# A nanobody against a DMP19-family protein from Flavobacteriaceae

The target is a DNA mimic protein DMP19 C-terminal domain-containing protein from Flavobacteriaceae.

Target sequence: MEQKLKYSIFDLQKASDENLVSLIYQKATELEFETFGENLTIANIAMKEFLAICVLQFEVENGGFDQFFLNYDLEYSEFVLSGLKRIGADDYKELIEKAIIVFKNQNLDFLNKRNPDFDKFDDFFYNLNGMQKLQIEYIRKNYEKFIIE

Starting nanobody sequence: EVQLVESGGGLVQPGGSLRLSCAASGRPLSDYNMAWFRQAPGQEREFVAGITKYGGRTLYADSVRGRFTNSRDNSKNTLYLQMNSLRAEDTAVYYCAALRRSFLRLFRKPEYYDYWGQGTLVTVSS

Modelled complex:
């Protein structure tokens, strides 16, 4: 097994908030791809949840919930929800639950069409804040959950 | 890796019915987006029907909507295609295919599917 990125609890403790998020994201994506499409599942749920929330943020910020769901279906959705609950991001969790319902009711026969029903959810998402702060607070209280040996 | 084997093809008269099966082994079908494609002689593979990994949602080509029903039985690790009101234009080799990644806008495109069966021939002729 070849691992490219390594860090200790000491490295995480010393990292700035920005560098902390970047480091854990890089490790999580490395592990996700090493399983050849398998998830960071039961073996490291905290890393999987962190990655799933990052994927949500990136996709919604770049193309809204429509892009998030078209690119990932429901693959990350359960981990987003459990991760948001774990870090106490309840406003985000409630929004995502409602967006999932909209997606599940979407007619998949016309996948090329942007679903305008997501526009309100995108707007709500852009007006919420504090998710990254809650992620960082959780990591700093739980460094051991973000170490892969 | 998943292995896929189609069965249930044959000769049928116009207006008739057939049920195709796709038996999977090696990995659970629940790990994959699943689809049926078909290929008539001299034609490219054409999307027929799909069923999503998450929630078992179905999609159909316009040419088969209302006549074909795609379904999945995860406990038997088998995908089914019920084909009713068959027409001469439905004559083709039918393939079962599996896609691990969830790129829904690419669901209808055969070049993105990772695993394929060897196919089963359906001939609709009077």
């Amino acid at each position: 097994m070849e691992q490219k990125l390594k860090y200790s609890i000491f490295d995480l403790q010393k990292a700035s908030d920005e560098n902390l998020v970047s480091l854990i994201y890089q490790k999580a994506t490395e592990l996700e791809f090493e399983t050849f499409g398998e998830n960071l599942t039961i073996a490291n749920i905290a890393m999987k949840e962190f990655l799933a929330i990052c994927v949500l943020q990136f996709e919604v910020e770049n193309g809204g919930f429509d892009q998030f769901f078209l690119n990932y279906d429901l693959e990350y959705s359960e981990f987003v929800l459990s991760g948001l609950k774990r870090i106490g991001a309840d406003d985000y969790k409630e929004l995502i639950e409602k967006a999932i319902i909209v997606f599940k009711n979407q007619n998949l026969d016309f996948l090329n069409k942007r679903n305008p029903d997501f526009d309100k959810f995108d707007d709500f998402f852009y007006n919420l804040n504090g998710m990254q702060k809650l992620q960082i607070e959780y990591i700093r209280k739980n460094y051991e959950k973000f170490i892969i040996e | 890796e998943v292995q896929l084997v189609e069965s249930g093809g044959g000769l049928v008269q116009p207006g008739g019915s057939l049920r195709l099966s796709c038996a999977a082994s090696g990995r659970p079908l629940s790990d994959y987006n699943m689809a049926w494609f078909r290929q008539a002689p001299g034609q490219e593979r054409e999307f027929v029907a799909g069923i999503t990994k998450y929630g078992g949602r179905t999609l159909y080509a316009d040419s088969v909507r209302g006549r074909f029903t795609n379904s999945r039985d995860n406990s038997k690790n088998t995908l089914y295609l019920q084909m009713n009101s068959l027409r001469a234009e439905d004559t083709a080799v039918y393939y079962c295919a599996a896609l691990r990644r969830s790129f829904l806008r690419l669901f209808r495109k055969p070049e993105y599917y990772d695993y394929w069966g060897q196919g089963t021939l359906v001939t609709v002729s009077s």

The structures and outcomes described here are all computed; they are likely, but no experiment has verified them.

## CDR2 position 57, facing D73 and F103 of the target

The first variant carries R57Y, in the binder's CDR2. It is predicted to bind far worse, so the starting sequence remains the working design. The original R57 forms a salt bridge with the target's D73, hydrogen-bonds to the backbone of the target's F103, and packs against that residue and L108. With tyrosine, the model finds no placement it trusts. A likely reason is the lost positive charge, which leaves D73 without its partner.

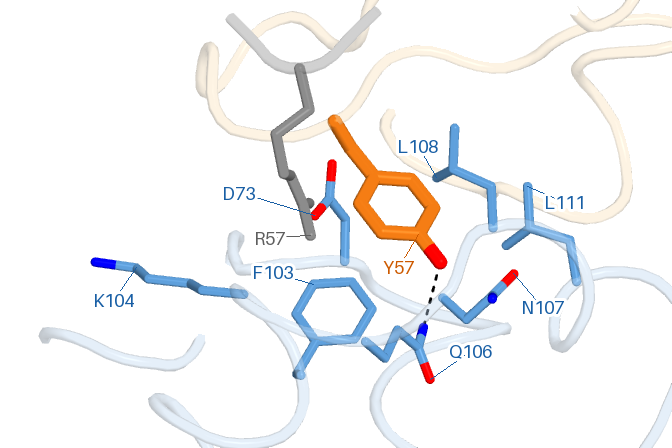
R57Y near the target's D73, F103 and L108, with the old side chain in gray, the new one in orange and the target's residues in blue. Each close-up shows one of several predicted models, with close polar atoms joined by dashes; a bond that most other predictions lack is treated as absent in the text.

The next variant puts isoleucine at the same position, R57I. Computed binding goes down sharply, and R57 is kept. Isoleucine could in principle still offer a greasy surface to the target's F103 and L108, but it cannot pair with D73 or replace the side chain's hydrogen bond. The model gives no reliable view of what it touches instead. The missing charge again seems the simplest explanation.

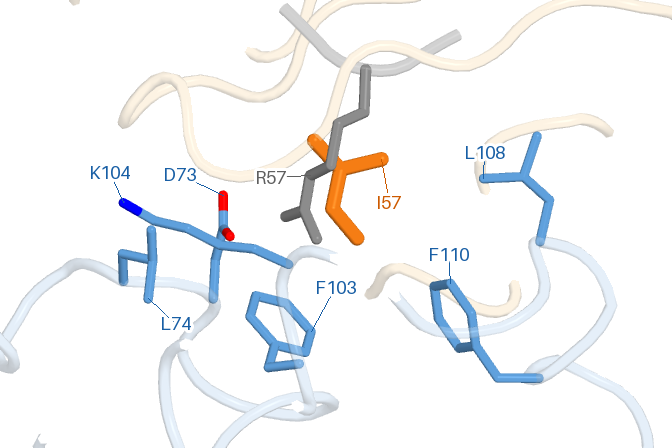
R57I near the target's D73, F103 and L108.

## The CDR3 tip, along target residues F69 to E75

S102D changes a small, neutral CDR3 residue into an acidic one. The substitution is predicted to destabilize the complex strongly, and the working design is unchanged. S102 packs against the target's Y72 and shares a backbone-to-backbone hydrogen bond with it. The variant has no dependable predicted pose. Since the target's D73 and E75 lie close by, repulsion between negative charges probably contributes.

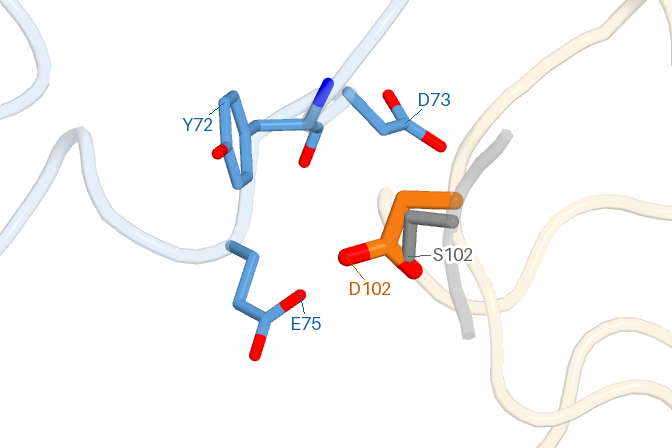
S102D, laid onto the earlier design's pose, near the target's Y72, D73 and E75.

Two positions along, L104M swaps one hydrophobic CDR3 side chain for another. Predicted binding is much reduced, and leucine stays. L104 packs against the target's L70, D73, F103 and L111, and its backbone hydrogen-bonds with that of L70. Methionine is also hydrophobic and similar in size, yet the model loses confidence in how the binder sits. The contacts do not explain so large a drop.

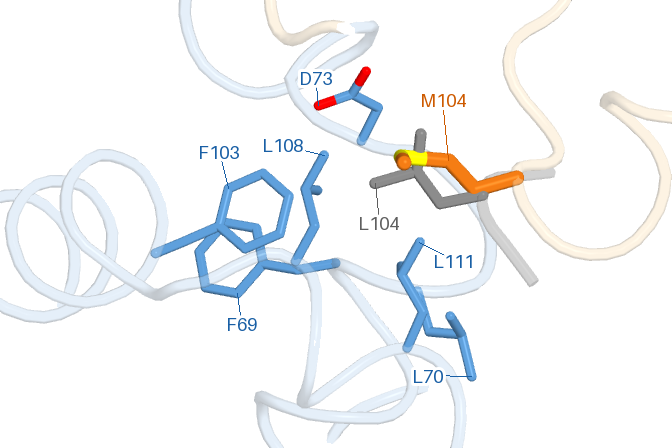
L104M near the target's L70, D73, F103 and L111.

L104W tries a large aromatic residue in the same place. This variant, too, is predicted to bind far worse, and the working design keeps L104. The leucine's neighbors are those just described: L70, D73, F103 and L111 of the target. Tryptophan is much bulkier and may not fit among them, though without a credible pose its actual contacts cannot be read.

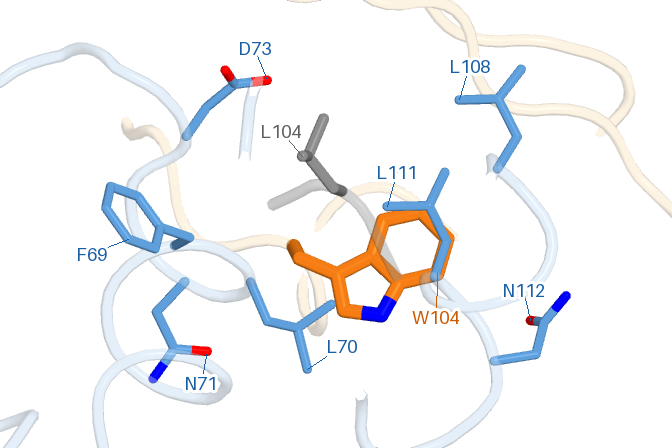
L104W near the target's L70, D73 and L111.

## CDR2 positions 54 and 52, beside D73 and L108 of the target

Y54S replaces a CDR2 aromatic with a small polar residue. Computed binding falls steeply, and the substitution is not carried forward. Y54 lies against the target's D73, L74 and E75. Serine has no ring and far less surface to offer these three residues, which may be why the model cannot place the variant with confidence.

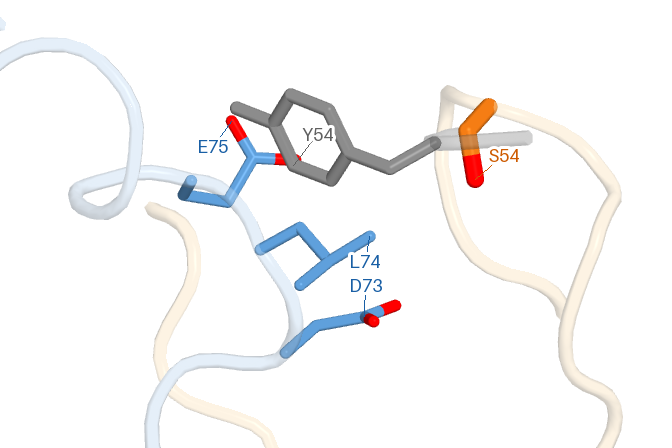
Y54S near the target's D73, L74 and E75.

T52N exchanges one polar CDR2 residue for another. The variant is predicted to bind much worse, so T52 remains. In the working design, T52 only grazes the target's D73 and L108. Once asparagine is in place, no convincing pose emerges. Such slight contacts do not account for an effect of this size, and the cause is left open.

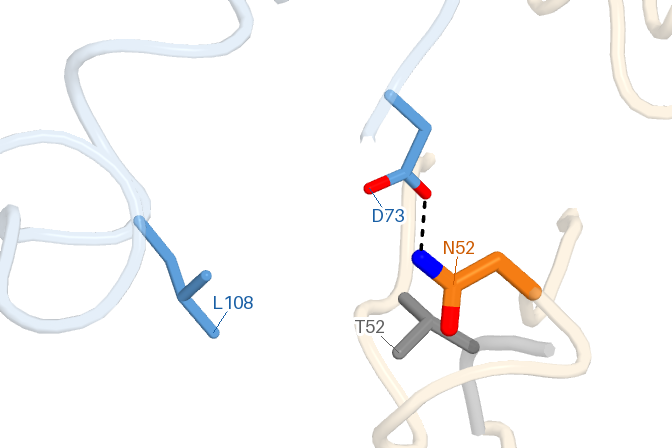
T52N near the target's D73 and L108.

## CDR3 positions 102 and 105, over Y72 and L70 of the target

S102Y returns to the CDR3 serine, now with a large aromatic residue. It is predicted to destabilize the complex strongly, and the serine is retained. The position begins with packing and a backbone-to-backbone hydrogen bond at the target's Y72. Tyrosine adds no charge, so repulsion of the kind suggested for S102D cannot be the reason here; its bulk is a more plausible one. The predicted pose is again unreliable.

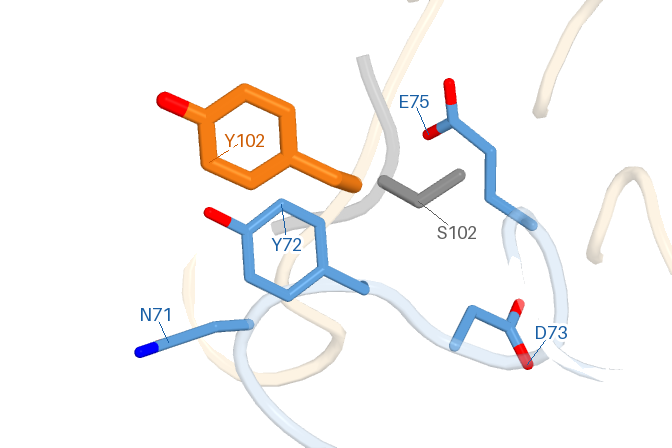
S102Y, laid onto the earlier design's pose, near the target's N71, Y72, D73 and E75.

R105W replaces a charged CDR3 residue with a broad aromatic one. Predicted binding is far lower, and R105 stays in the working design. The arginine packs against the target's L70. Tryptophan could in principle cover a leucine as well, but no trustworthy pose shows whether it does. The known contact gives no clear reason for the loss.

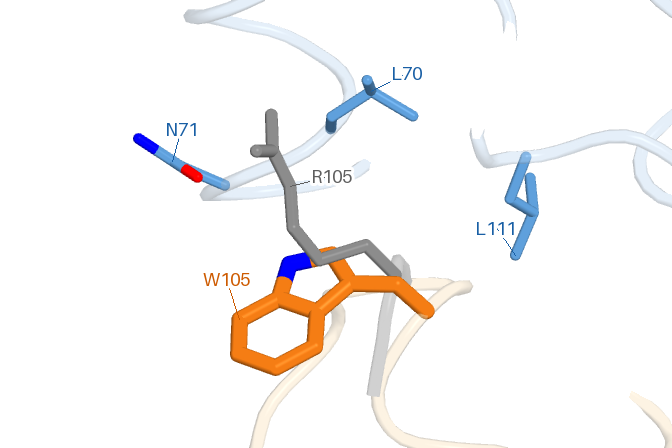
R105W, laid onto the earlier design's pose, near the target's L70, N71 and L111.

## CDR2 position 57 again, at D73 and F103 of the target

R57F offers an aromatic ring without tyrosine's hydroxyl. Computed binding goes down by a large margin, and arginine holds its place. The contacts at stake are the salt bridge with the target's D73, the hydrogen bond to the backbone of F103, and the packing on F103 and L108. Phenylalanine can supply only the packing, and no firm pose shows that it does. This fits the idea that the charge matters.

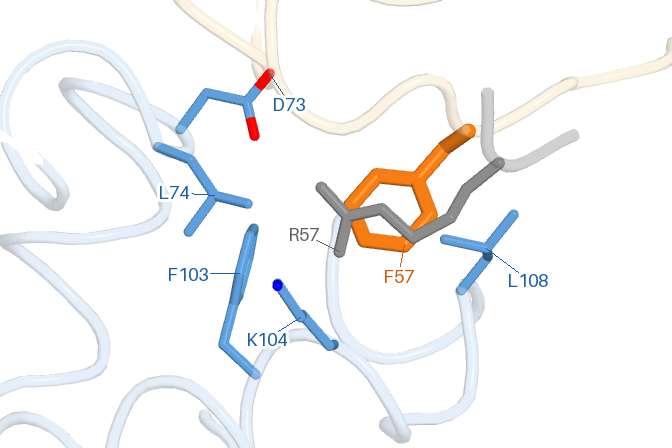
R57F near the target's D73, F103 and L108.

R57L brings in a flexible hydrophobic side chain. It is predicted to bind far worse, leaving the working design as it was. Leucine, like isoleucine, is uncharged and cannot answer the target's D73. The interface is once more predicted without confidence, so any new packing on F103 or L108 of the target remains unknown.

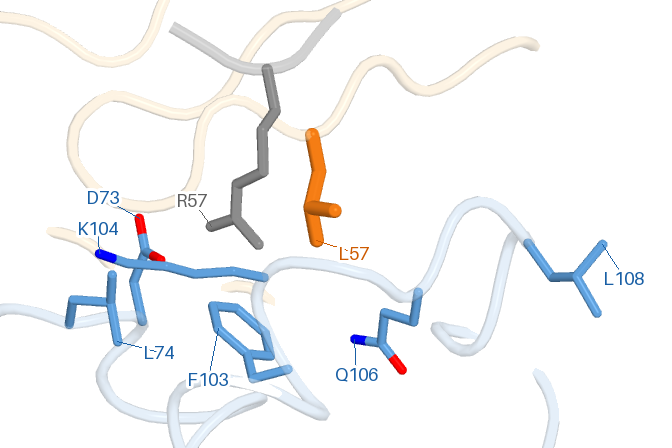
R57L near the target's D73, F103 and L108.

R57N keeps a polar side chain but removes the charge. The complex is predicted to be strongly destabilized, and R57 is kept. Asparagine can form hydrogen bonds, but it is shorter than arginine and cannot form a salt bridge with the target's D73. Polarity alone therefore does not appear to be enough, although the uncertain pose prevents a closer comparison.

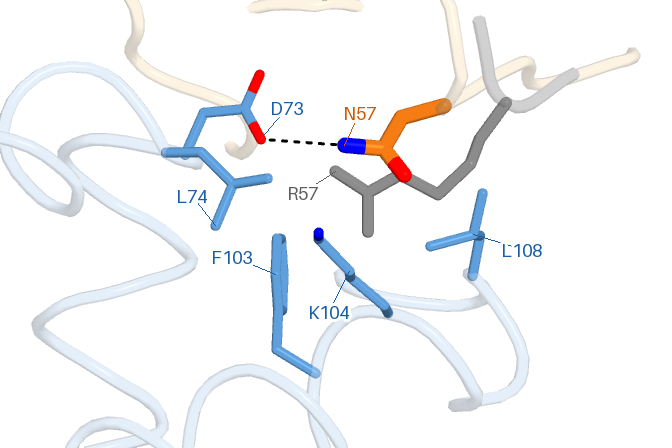
R57N near the target's D73, F103 and L108.

## Around the edges of CDR3 and CDR2, from N71 to L108 of the target

F103R replaces a CDR3 aromatic with a positively charged residue. The variant is predicted to bind worse, a plain drop, and the binder's F103 stays. That phenylalanine packs against the target's N71. The arginine does so too, and adds a hydrogen bond to N71's backbone. Elsewhere, the binder's S102 gains a hydrogen bond to the target's D73 but no longer packs on Y72. On balance these contacts do not clearly explain the loss.

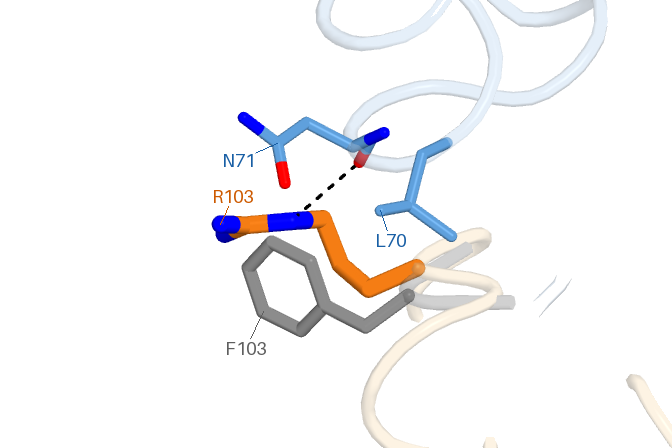
F103R near the target's L70 and N71.

L59Y puts a larger, partly polar aromatic residue in CDR2. Predicted binding is reduced, plainly rather than drastically, and L59 remains. The leucine packs on the target's L108, one hydrophobic side chain against another. Tyrosine's extra size or its hydroxyl may suit that spot less well, but the variant's pose is too uncertain to tell.

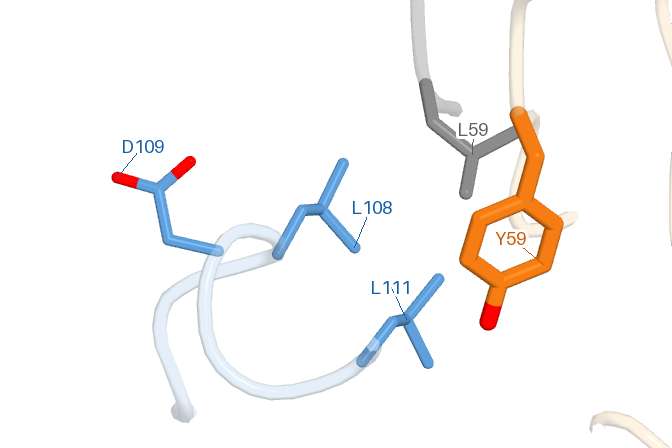
L59Y near the target's L108, D109 and L111.

L104Y tests another aromatic residue in the middle of CDR3. It is predicted to bind far worse, and the working design still carries leucine. L104 sits against the target's L70, D73, F103 and L111. Tyrosine is larger and carries a hydroxyl, either of which could disturb this mostly hydrophobic setting. The model does not commit to a pose.

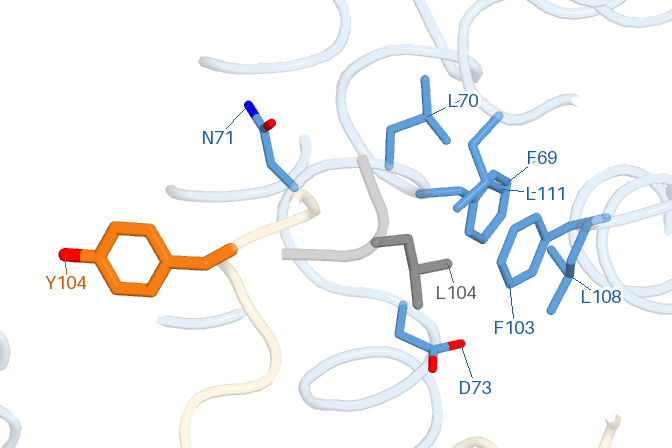
L104Y, laid onto the earlier design's pose, near the target's L70, D73, F103 and L111.

Y54F removes only the hydroxyl from the CDR2 tyrosine. Computed binding goes up, and this variant becomes the working design. F54 still packs on the target's D73, L74 and E75, so the aromatic surface is preserved. Around it, the binder's K53 gains a salt bridge with E75, while S102 hydrogen-bonds to E75 and packs on it. These added contacts with E75 may account for the improvement.

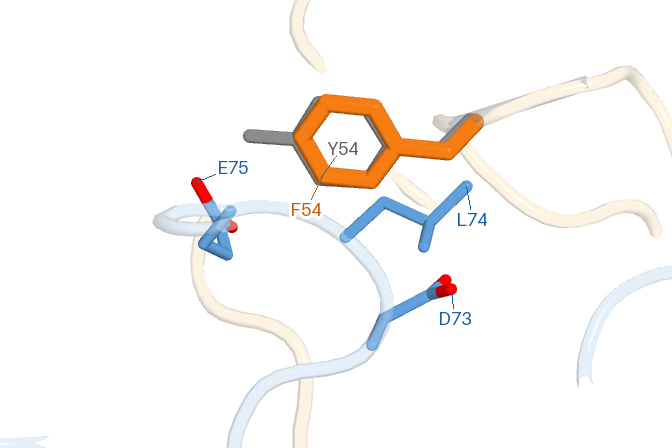
Y54F near the target's D73, L74 and E75.

L104P, built on the design with F54, places proline in CDR3. The variant is predicted to bind far worse, so L104 and F54 both stay. The leucine's packing and its backbone-to-backbone hydrogen bond with the target's L70 are both at risk. Proline restricts the backbone, which may upset the loop, but no confident placement is available to confirm it.

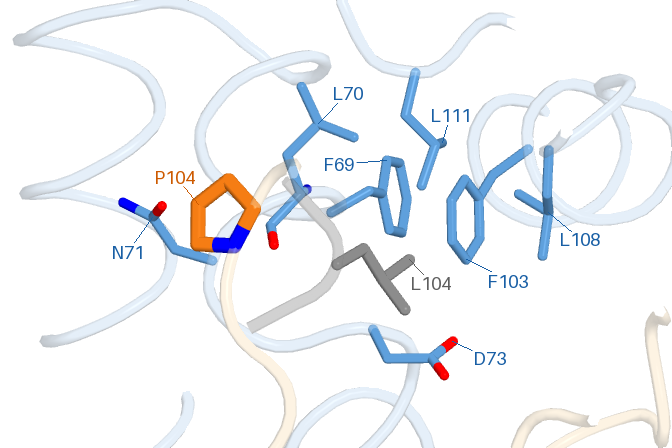
L104P, laid onto the earlier design's pose, near the target's L70, D73, F103 and L111.

G55E, also built on the design with F54, adds an acidic side chain to CDR2. It is predicted to bind better, and it joins F54 in the working design. G55 has no steady contact with the target. E55 packs on the target's K104 and forms a salt bridge with it, while the binder's R57 gains a hydrogen bond to K104's backbone. The pairing of opposite charges is a likely source of the gain.

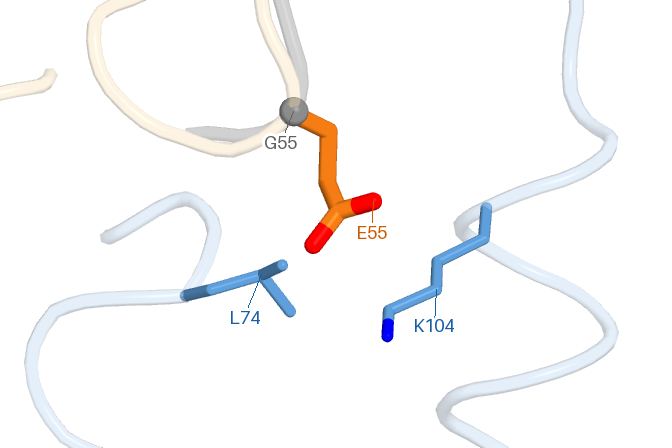
G55E near the target's L74 and K104.

## The resulting interface

The best design carries Y54F and G55E, and its predicted binding is far better than that of the starting sequence. Confidence in its modelled interface is moderate.

Final nanobody sequence: EVQLVESGGGLVQPGGSLRLSCAASGRPLSDYNMAWFRQAPGQEREFVAGITKFEGRTLYADSVRGRFTNSRDNSKNTLYLQMNSLRAEDTAVYYCAALRRSFLRLFRKPEYYDYWGQGTLVTVSS

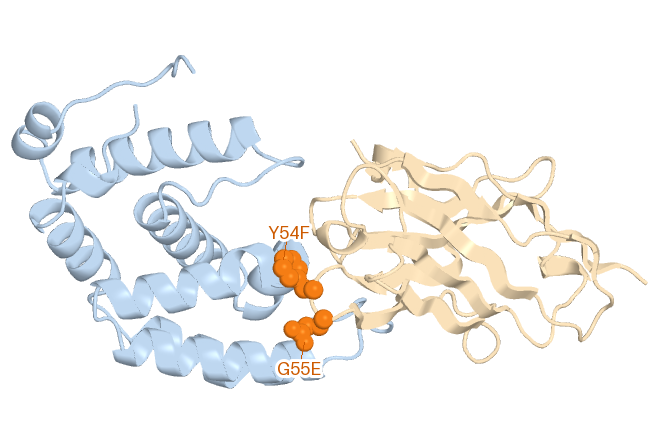
The whole final complex, with the target in pale blue, the binder in pale orange and the side chains that differ from the start shown as orange spheres.

## What this target wants from a binder

The predictions favor a CDR2 that matches the target's charges. Position 57 should stay arginine, facing D73: all five uncharged replacements, whether aromatic, aliphatic or polar, are predicted to fail badly. Lysine remains untested. At position 55, glutamate suits the target's K104. Position 54 favors an aromatic ring against D73, L74 and E75, with phenylalanine ahead of tyrosine and serine far behind.

In CDR3, leucine at 104 is the clear preference beside the target's L70, D73, F103 and L111. Methionine, tryptophan, tyrosine and proline all do much worse, and methionine's result warns that hydrophobicity alone is not sufficient. Position 102 favors a small, neutral residue near Y72 and E75; both an acidic and a bulky replacement are predicted to be costly.

The advice for other positions rests on one substitution each: keep T52, L59, F103 and R105 in the binder, without assuming that the reason is known. Above all, the predictions advise against removing the charge at 57, adding negative charge at 102, or trading L104 for something merely similar.